Mutations in a minibinder against a GNAT family acetyltransferase

The target is an acetyltransferase (GNAT) family protein: MPVAFTIAREPFDGADSAALRQAQRDELDARYGRDDHEPGDPPTADSVPVFLVARSPEGAAIGCGGLRPLTGGGAEIKRMYVAPEARGTGVSTAILRAIEDEARALGVACLLLETGTEQPDAIRFYEREGYARIPNFGPYADSDISVCYARNLD

The starting minibinder is: PTPDERRAARLIARFGRLARRHRRIYDDEGPDDPRLREIAIEGFRVLLETAEAKPPHGGVIRELAVSLLEYSGNARDALEMMEQILARLRDL

Folding the sequences together gives this model.
């Protein structure tokens, strides 16, 4: 049996959810050497109606990802993160597929995302999982440090 | 890549340049700069041409169109073009 974990909806602003989101911010800040690297409005509990948390059998929150609906009928993946100790175990793929299932349940046919040009692991991950490069969209349109991806869910 | 894939890539790249310049003008000069309207109309024409080439990611075109409209201020012409794009996408 591979690494055991469960994935379920949890409140975006719950304690463990906030800790995962802070861990992601800390890792990105260290990588970019600054704390102001995200264009656009920060995600909120209202803007991210679906937030998923992956948990180990011991109950530890080891990964997360959220879904932010967009005006054109698609949705954006936000706050996709897996703790270092859980990487390479299939957790990232499982969270991504669960996000896609949630999007389908909401009637969303297309998922979009932004990641940084300096995040080669994220880029490889999304490309491997069937996401294709698109022009930067929305708040990312003029960002030199952003690359954007999308997948049609049909 | 196939010839159709290369055409779609060229159209999307052309859109990306227009969208980048459009957003830069919006951020630098504000929502009332008259260039926003003209660039938005050209961007919508490119998206319509892309939609008619039946790209693999029709939903992306809708989001790109919405994104361009959100930064176009009071560009009534751009809204009409976006409605044409959305109608085309519904038929795909």
């Amino acid at each position: 049996m591979p690494v055991a974990f469960t994935i379920a909806r949890e409140p975006f602003d719950g304690a463990d959810s906030a800790a995962l989101r802070q861990a992601q911010r800390d890792e990105l800040d260290a990588r970019y050497g600054r704390d102001d690297h995200e264009p656009g409005d920060p995600p909120t509990a209202d803007s991210v109606p679906v937030f998923l948390v992956a948990r180990s059998p011991e109950g530890a929150a080891i990964g997360c990802g959220g879904l932010r609906p967009l005006t054109g009928g698609g949705a954006e993946i936000k706050r996709m993160y897996v703790a270092p100790e859980a990487r390479g175990t299939g957790v990232s793929t499982a969270i991504l597929r669960a996000i896609e299932d949630e999007a389908r349940a909401l009637g969303v046919a297309c998922l979009l995302l932004e990641t940084g040009t300096e995040q080669p692991d994220a880029i490889r991950f999304y490309e491997r999982e069937g996401y294709a490069r698109i022009p930067n969209f929305g708040p990312y349109a003029d960002s030199d440090i952003s690359v954007c991806y999308a997948r049609n869910l049909d | 890549p196939t010839p159709d894939e290369r055409r779609a890539a060229r159209l999307i790249a052309r859109f990306g340049r227009l969208a980048r310049r459009h957003r830069r003008i919006y951020d630098d000069e504000g929502p009332d700069d008259p260039r926003l309207r003209e660039i938005a109309i050209e961007g919508f024409r490119v998206l319509l041409e892309t939609a008619e080439a039946k790209p693999p990611h029709g939903g992306v075109i809708r989001e790109l169109a919405v994104s361009l409209l959100e930064y176009s201020g009071n560009a009534r012409d751009a809204l009409e073009m976006m409605e044409q794009i959305l109608a085309r996408l519904r038929d795909l």

All structures and binding outcomes here are predicted by computer, not measured.

Is Val60Ile in the starting binder harmful or helpful to the complex with the target?

Prediction: Neither; roughly neutral. On binder helix 3, valine touches the target's Ile134, whereas isoleucine touches its Ala150, apparently an even trade of nonpolar contacts. The starting design remains the template, the best design so far, on which each new mutation is made.

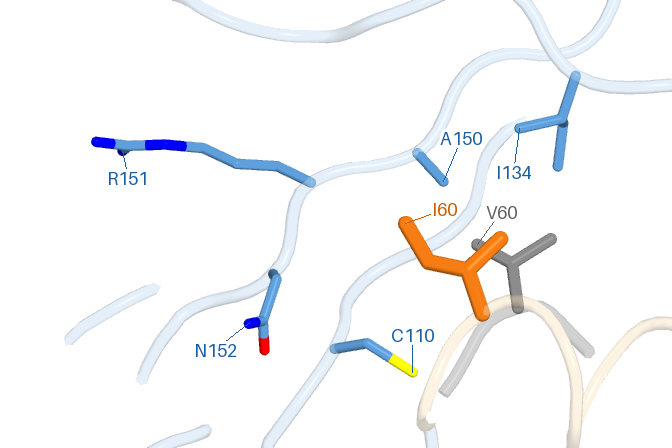
Val60Ile near target Ile134 and Ala150, with the old side chain gray, the new one orange and target residues blue. Here and below, any dashes link polar atoms that lie close in one sampled model; the text counts only contacts that most of the models share.

Is the design a worse binder after Glu63Ala than the template is?

Prediction: Yes, it binds far worse. Glu63, on helix 3, lies against target Leu70 and Leu112 and hydrogen-bonds to the backbone of Gly72, Gly73 and Gly74. Alanine's side chain cannot form such bonds, which may explain why no reliable complex emerges.

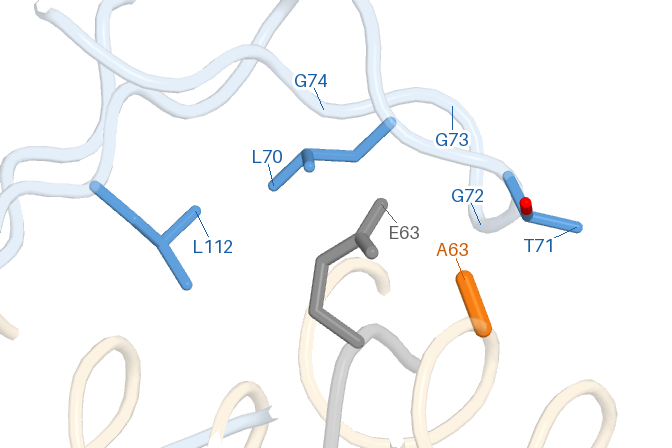
Glu63Ala overlaid on the template's pose, with target Leu70 to Gly74 and Leu112.

Is Asp77Val favourable or unfavourable for binding?

Prediction: Strongly favourable. Asp77, on helix 4, has no stable target contact, while valine rests against target Ala141 and Asp142. Removing a negative charge near Asp142 plausibly helps. The binder also repositions: its Tyr71 gains a hydrogen bond to the target's Gly138 backbone and contact with Ala141, and its Arg76 pairs with target Asp142. Binder helix 1 gives up contacts with target Pro135 and Asp144. This design becomes the template.

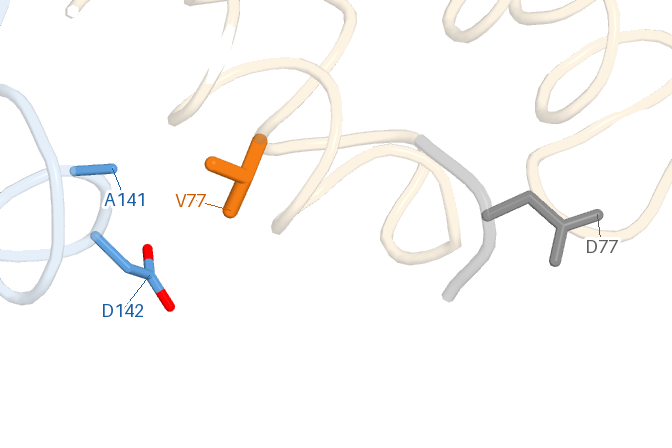
Asp77Val beside target Ala141 and Asp142, with the old binder overlaid on the new pose.

Is the Glu63Ser design going to bind the target worse?

Prediction: Yes, far worse, with no dependable binding mode. Serine is polar, but probably too short to replace glutamate's hydrogen bonds to the target backbone from Gly72 to Gly74.

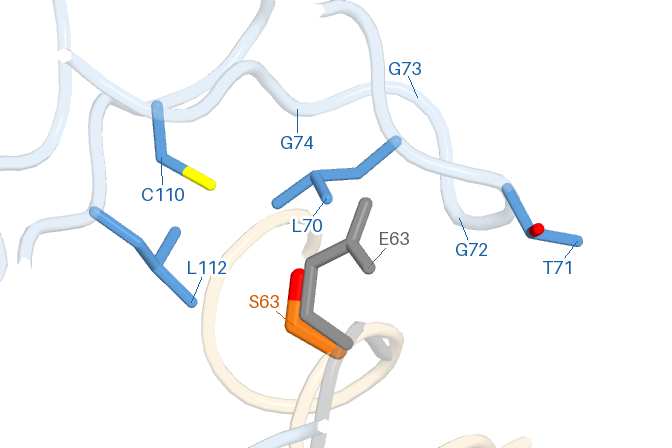
Glu63Ser overlaid on the template's pose, with target Leu70 to Gly74 and Leu112.

Is Tyr71Leu likely to strengthen binding?

Prediction: No, it probably weakens it greatly. Tyr71, on helix 3, hydrogen-bonds to the target's Gly138 backbone and contacts its Ala141. Leucine only grazes Gly138, and the binder shifts. The site seems to prefer a ring that can form a hydrogen bond.

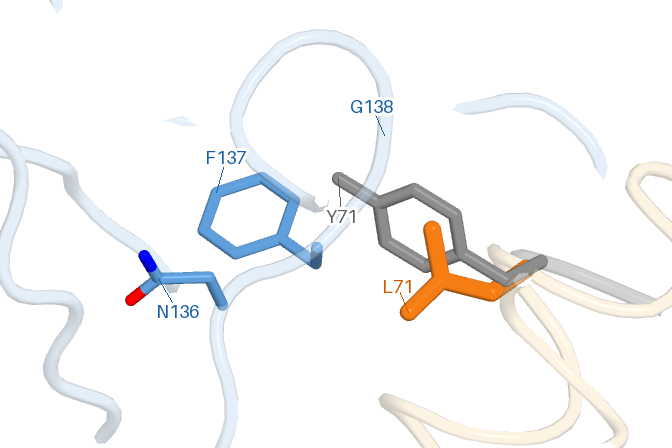
Tyr71Leu near target Asn136 to Gly138, with the old binder overlaid on the new pose.

Is Glu70Asp/Arg76Tyr harmful or helpful to the complex?

Prediction: Very harmful, leaving the binder's placement uncertain. In the template, Glu70 on helix 3 just brushes target Gly138, while Arg76 on helix 4 forms a salt bridge with target Asp142. Tyrosine lacks the charge for that bridge, but the two mutations' effects cannot be separated.

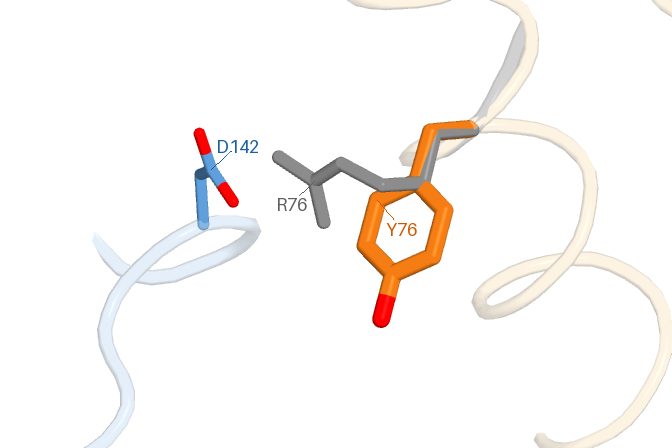
Arg76Tyr overlaid on the template's pose, beside target Asp142.

Is the design a worse binder after Ser67Leu than the template is?

Prediction: Yes, it binds much worse. Ser67, on helix 3, sits against target Phe137 and hydrogen-bonds to the backbone of Gly138. Leucine gives no convincing complex, perhaps because it adds bulk and removes the hydroxyl.

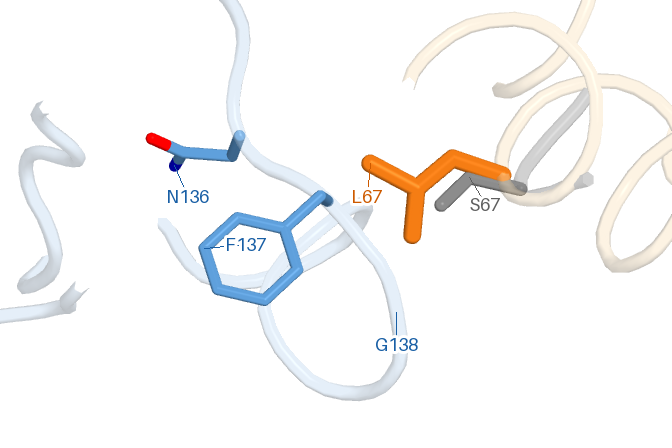
Ser67Leu overlaid on the template's pose, with target Asn136 to Gly138.

Is Gly59Ala/Gln84Arg favourable or unfavourable for binding?

Prediction: Highly unfavourable, with no well-defined complex. Gly59, on helix 3, lightly touches target Ala109 and Cys110, and Gln84, on helix 4, leans on target Pro135. Both replacements are larger and might crowd the interface, but neither can be singled out.

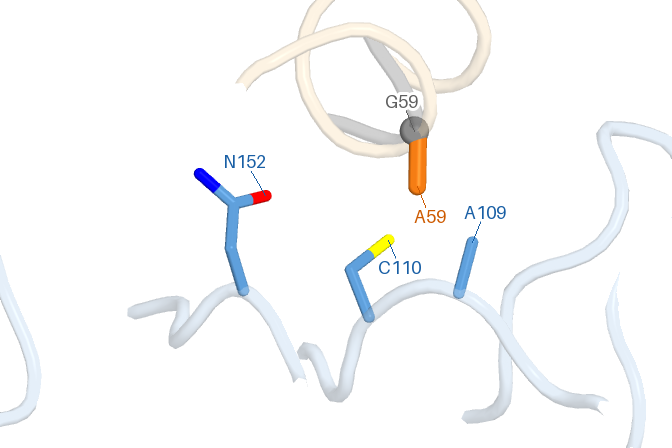
Gly59Ala overlaid on the template's pose, near target Ala109, Cys110 and Asn152.

Is the Ile85Gln design going to bind the target worse?

Prediction: Yes, far worse. Ile85, on helix 4, packs against the nonpolar ring of target Pro135. Polar glutamine presumably suits that surface poorly, and the binder can no longer be placed reliably.

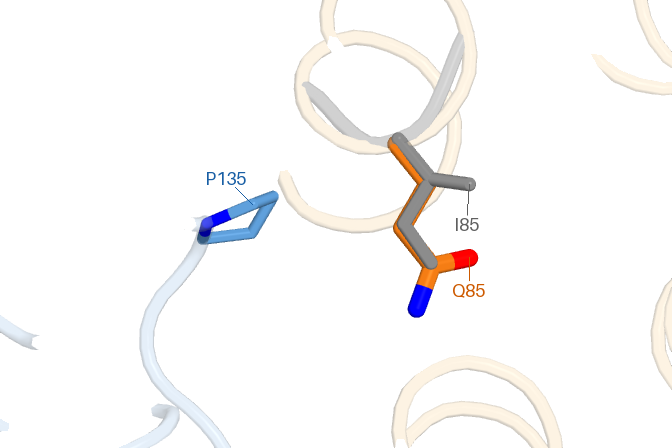
Ile85Gln overlaid on the template's pose, beside target Pro135.

Is Gln84Val likely to strengthen binding?

Prediction: No, it probably weakens it sharply. Gln84 contacts target Pro135, whereas valine yields no trustworthy arrangement. Its short, branched side chain may fit badly here, and it is generally less suited to a helix.

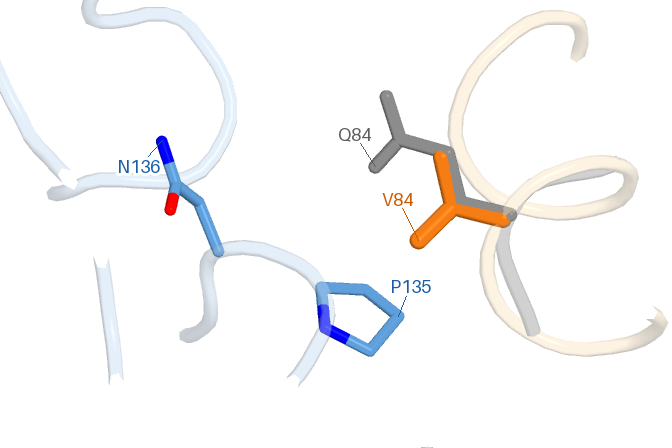
Gln84Val overlaid on the template's pose, near target Pro135 and Asn136.

Is Gly59Leu harmful or helpful to the complex?

Prediction: Harmful. Leucine packs against target Ala109 and Cys110, which glycine hardly reaches, but the binder's Val60 loses its contact with Cys110. The added bulk may get in its neighbour's way.

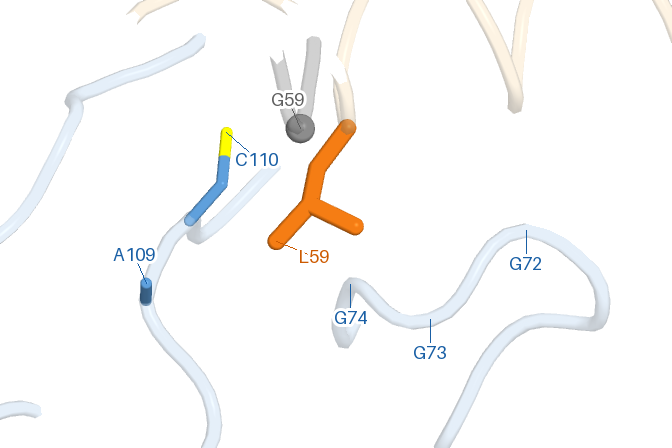
Gly59Leu with target Gly72 to Gly74, Ala109 and Cys110.

Is the design a worse binder after Val77Phe than the template is?

Prediction: Yes, it binds far worse. Valine fits against target Ala141 and Asp142, while phenylalanine leaves no clear binding mode. The ring is probably too large for the space beside this loop.

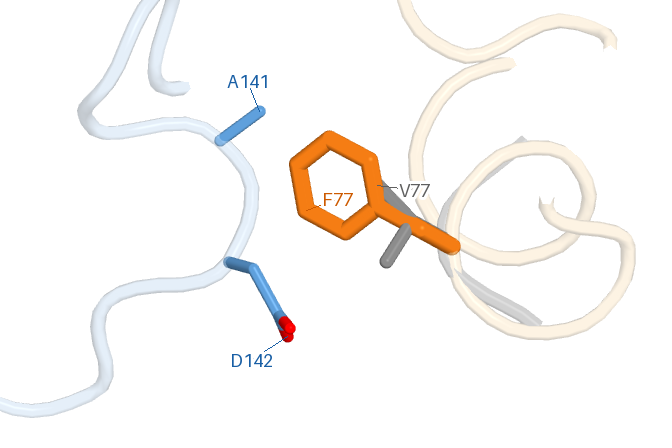
Val77Phe overlaid on the template's pose, beside target Ala141 and Asp142.

Is Tyr71His/Glu80Lys favourable or unfavourable for binding?

Prediction: Favourable. Histidine keeps tyrosine's hydrogen bond to target Gly138 and its contact with Ala141. Glu80, on helix 4, has no lasting target contact, but lysine forms a salt bridge with target Asp142. The charge reversal suits this acidic loop, although neither mutation is tested alone. Both enter the template.

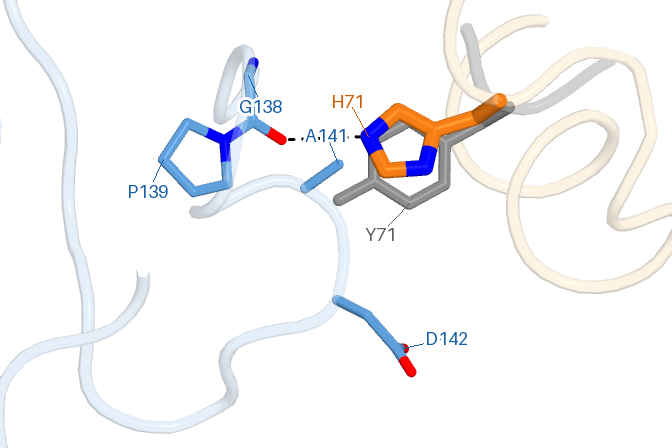
Tyr71His with target Gly138, Pro139, Ala141 and Asp142.

Is the Ser67Tyr design going to bind the target worse?

Prediction: Yes, much worse, with no credible complex. Tyrosine has a hydroxyl, yet like leucine it seems too bulky for serine's place against target Phe137 and Gly138.

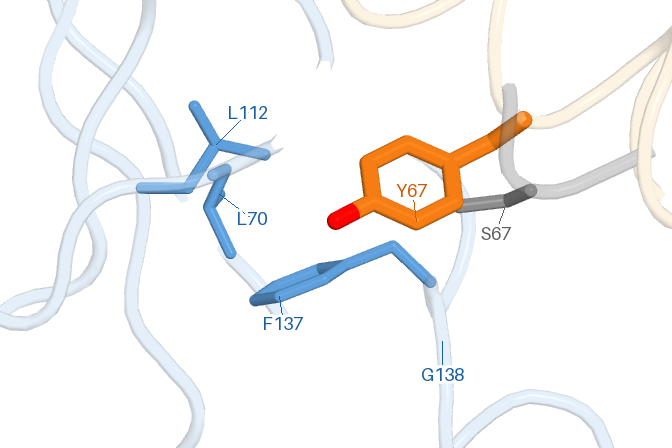
Ser67Tyr with target Leu70, Leu112, Phe137 and Gly138.

Is Arg62Ala/Glu63Gly likely to strengthen binding?

Prediction: No, it probably weakens it severely, and the binder's position becomes uncertain. Helix 3 loses both the arginine that touches target Gly72 and the glutamate that bonds to the backbone there. Given the earlier Glu63 designs, losing glutamate could suffice; the share due to Arg62Ala is unknown.

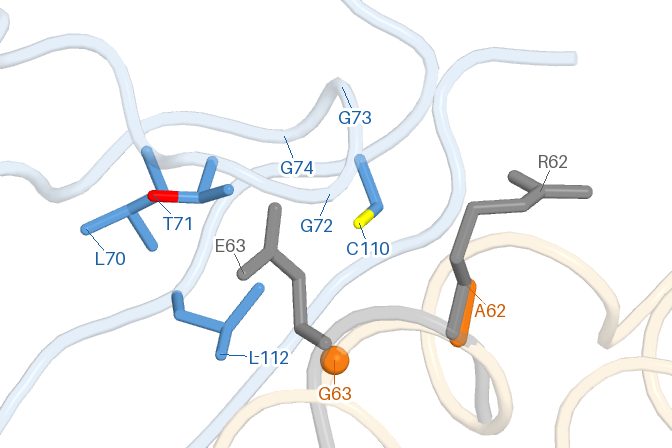
Arg62Ala/Glu63Gly overlaid on the template's pose, with target Leu70 to Gly74 and Leu112.

Is Arg88Trp harmful or helpful to the complex?

Prediction: Helpful. Arg88, on helix 4, hydrogen-bonds to the target's Arg133 backbone and touches its Pro135. Tryptophan gives up that bond but covers both Ile134 and Pro135, a nonpolar patch that likely suits its broad ring. The binder's Gln84 loses its packing against Pro135. This design becomes the template.

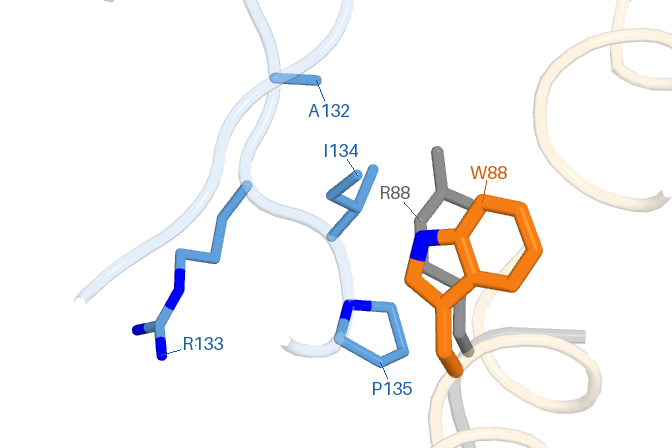
Arg88Trp with target Ala132 to Pro135.

Is the design a worse binder after Gln84His than the template is?

Prediction: No, it binds about the same. Gln84 now only skims target Pro135 and Asn136, and histidine likewise skims Pro135, so little changes at the interface. The template keeps glutamine.

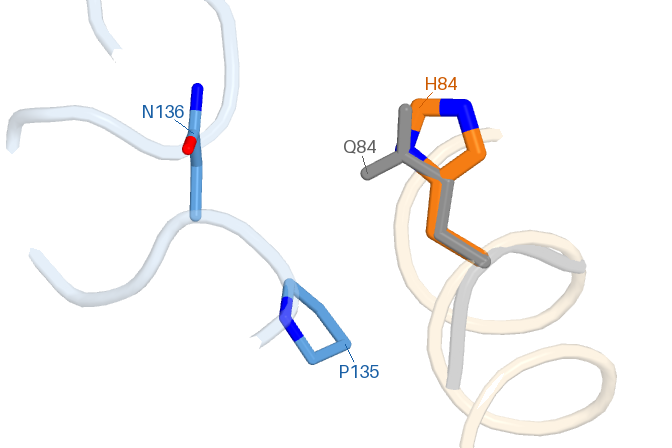
Gln84His near target Pro135 and Asn136.

Is Val60Phe favourable or unfavourable for binding?

Prediction: Neither; it looks neutral. Phenylalanine retains valine's contacts with target Cys110, Ile134 and Ala150 and adds Arg151 and Asn152. Binder Leu64 gains contact with target Phe137, while binder Glu63 stops packing against target Gly74. The contacts do not explain why the wider reach brings no gain. The template keeps valine.

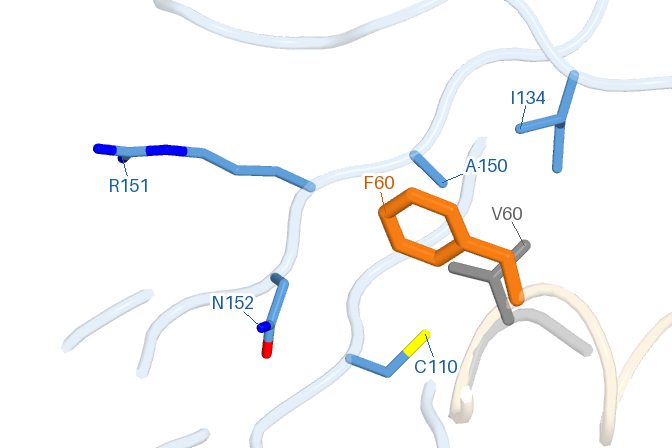
Val60Phe with target Cys110, Ile134 and Ala150 to Asn152.

The best design overall carries Tyr71His/Asp77Val/Glu80Lys/Arg88Trp and is predicted to bind far better than the start. Its sequence is: PTPDERRAARLIARFGRLARRHRRIYDDEGPDDPRLREIAIEGFRVLLETAEAKPPHGGVIRELAVSLLEHSGNARVALKMMEQILAWLRDL

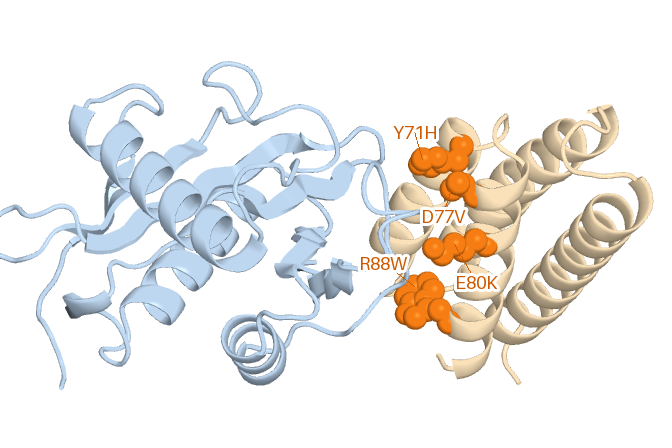
The final complex, with the target pale blue, the binder pale orange and side chains that differ from the start as orange spheres.

The predictions favour a binder that meets this target with helices 3 and 4. On helix 3, they call for glutamate at 63 to reach the target backbone from Gly72 to Gly74, a small serine at 67 against target Phe137 and Gly138, and a hydrogen-bonding ring, histidine or tyrosine, at 71. Position 60 accepts nonpolar side chains of several sizes.

On helix 4, they favour a compact valine at 77, with positive charges at 76 and 80 facing the target's acidic Asp142 and Asp144 loop, though the evidence for those charges comes from paired mutations. Nonpolar Ile85 and Trp88 cover the target's Ile134 and Pro135 patch. The predictions argue against shortening Glu63, placing bulky residues at 59, 67 or 77, and using leucine at 71, aspartate at 77, valine at 84 or glutamine at 85.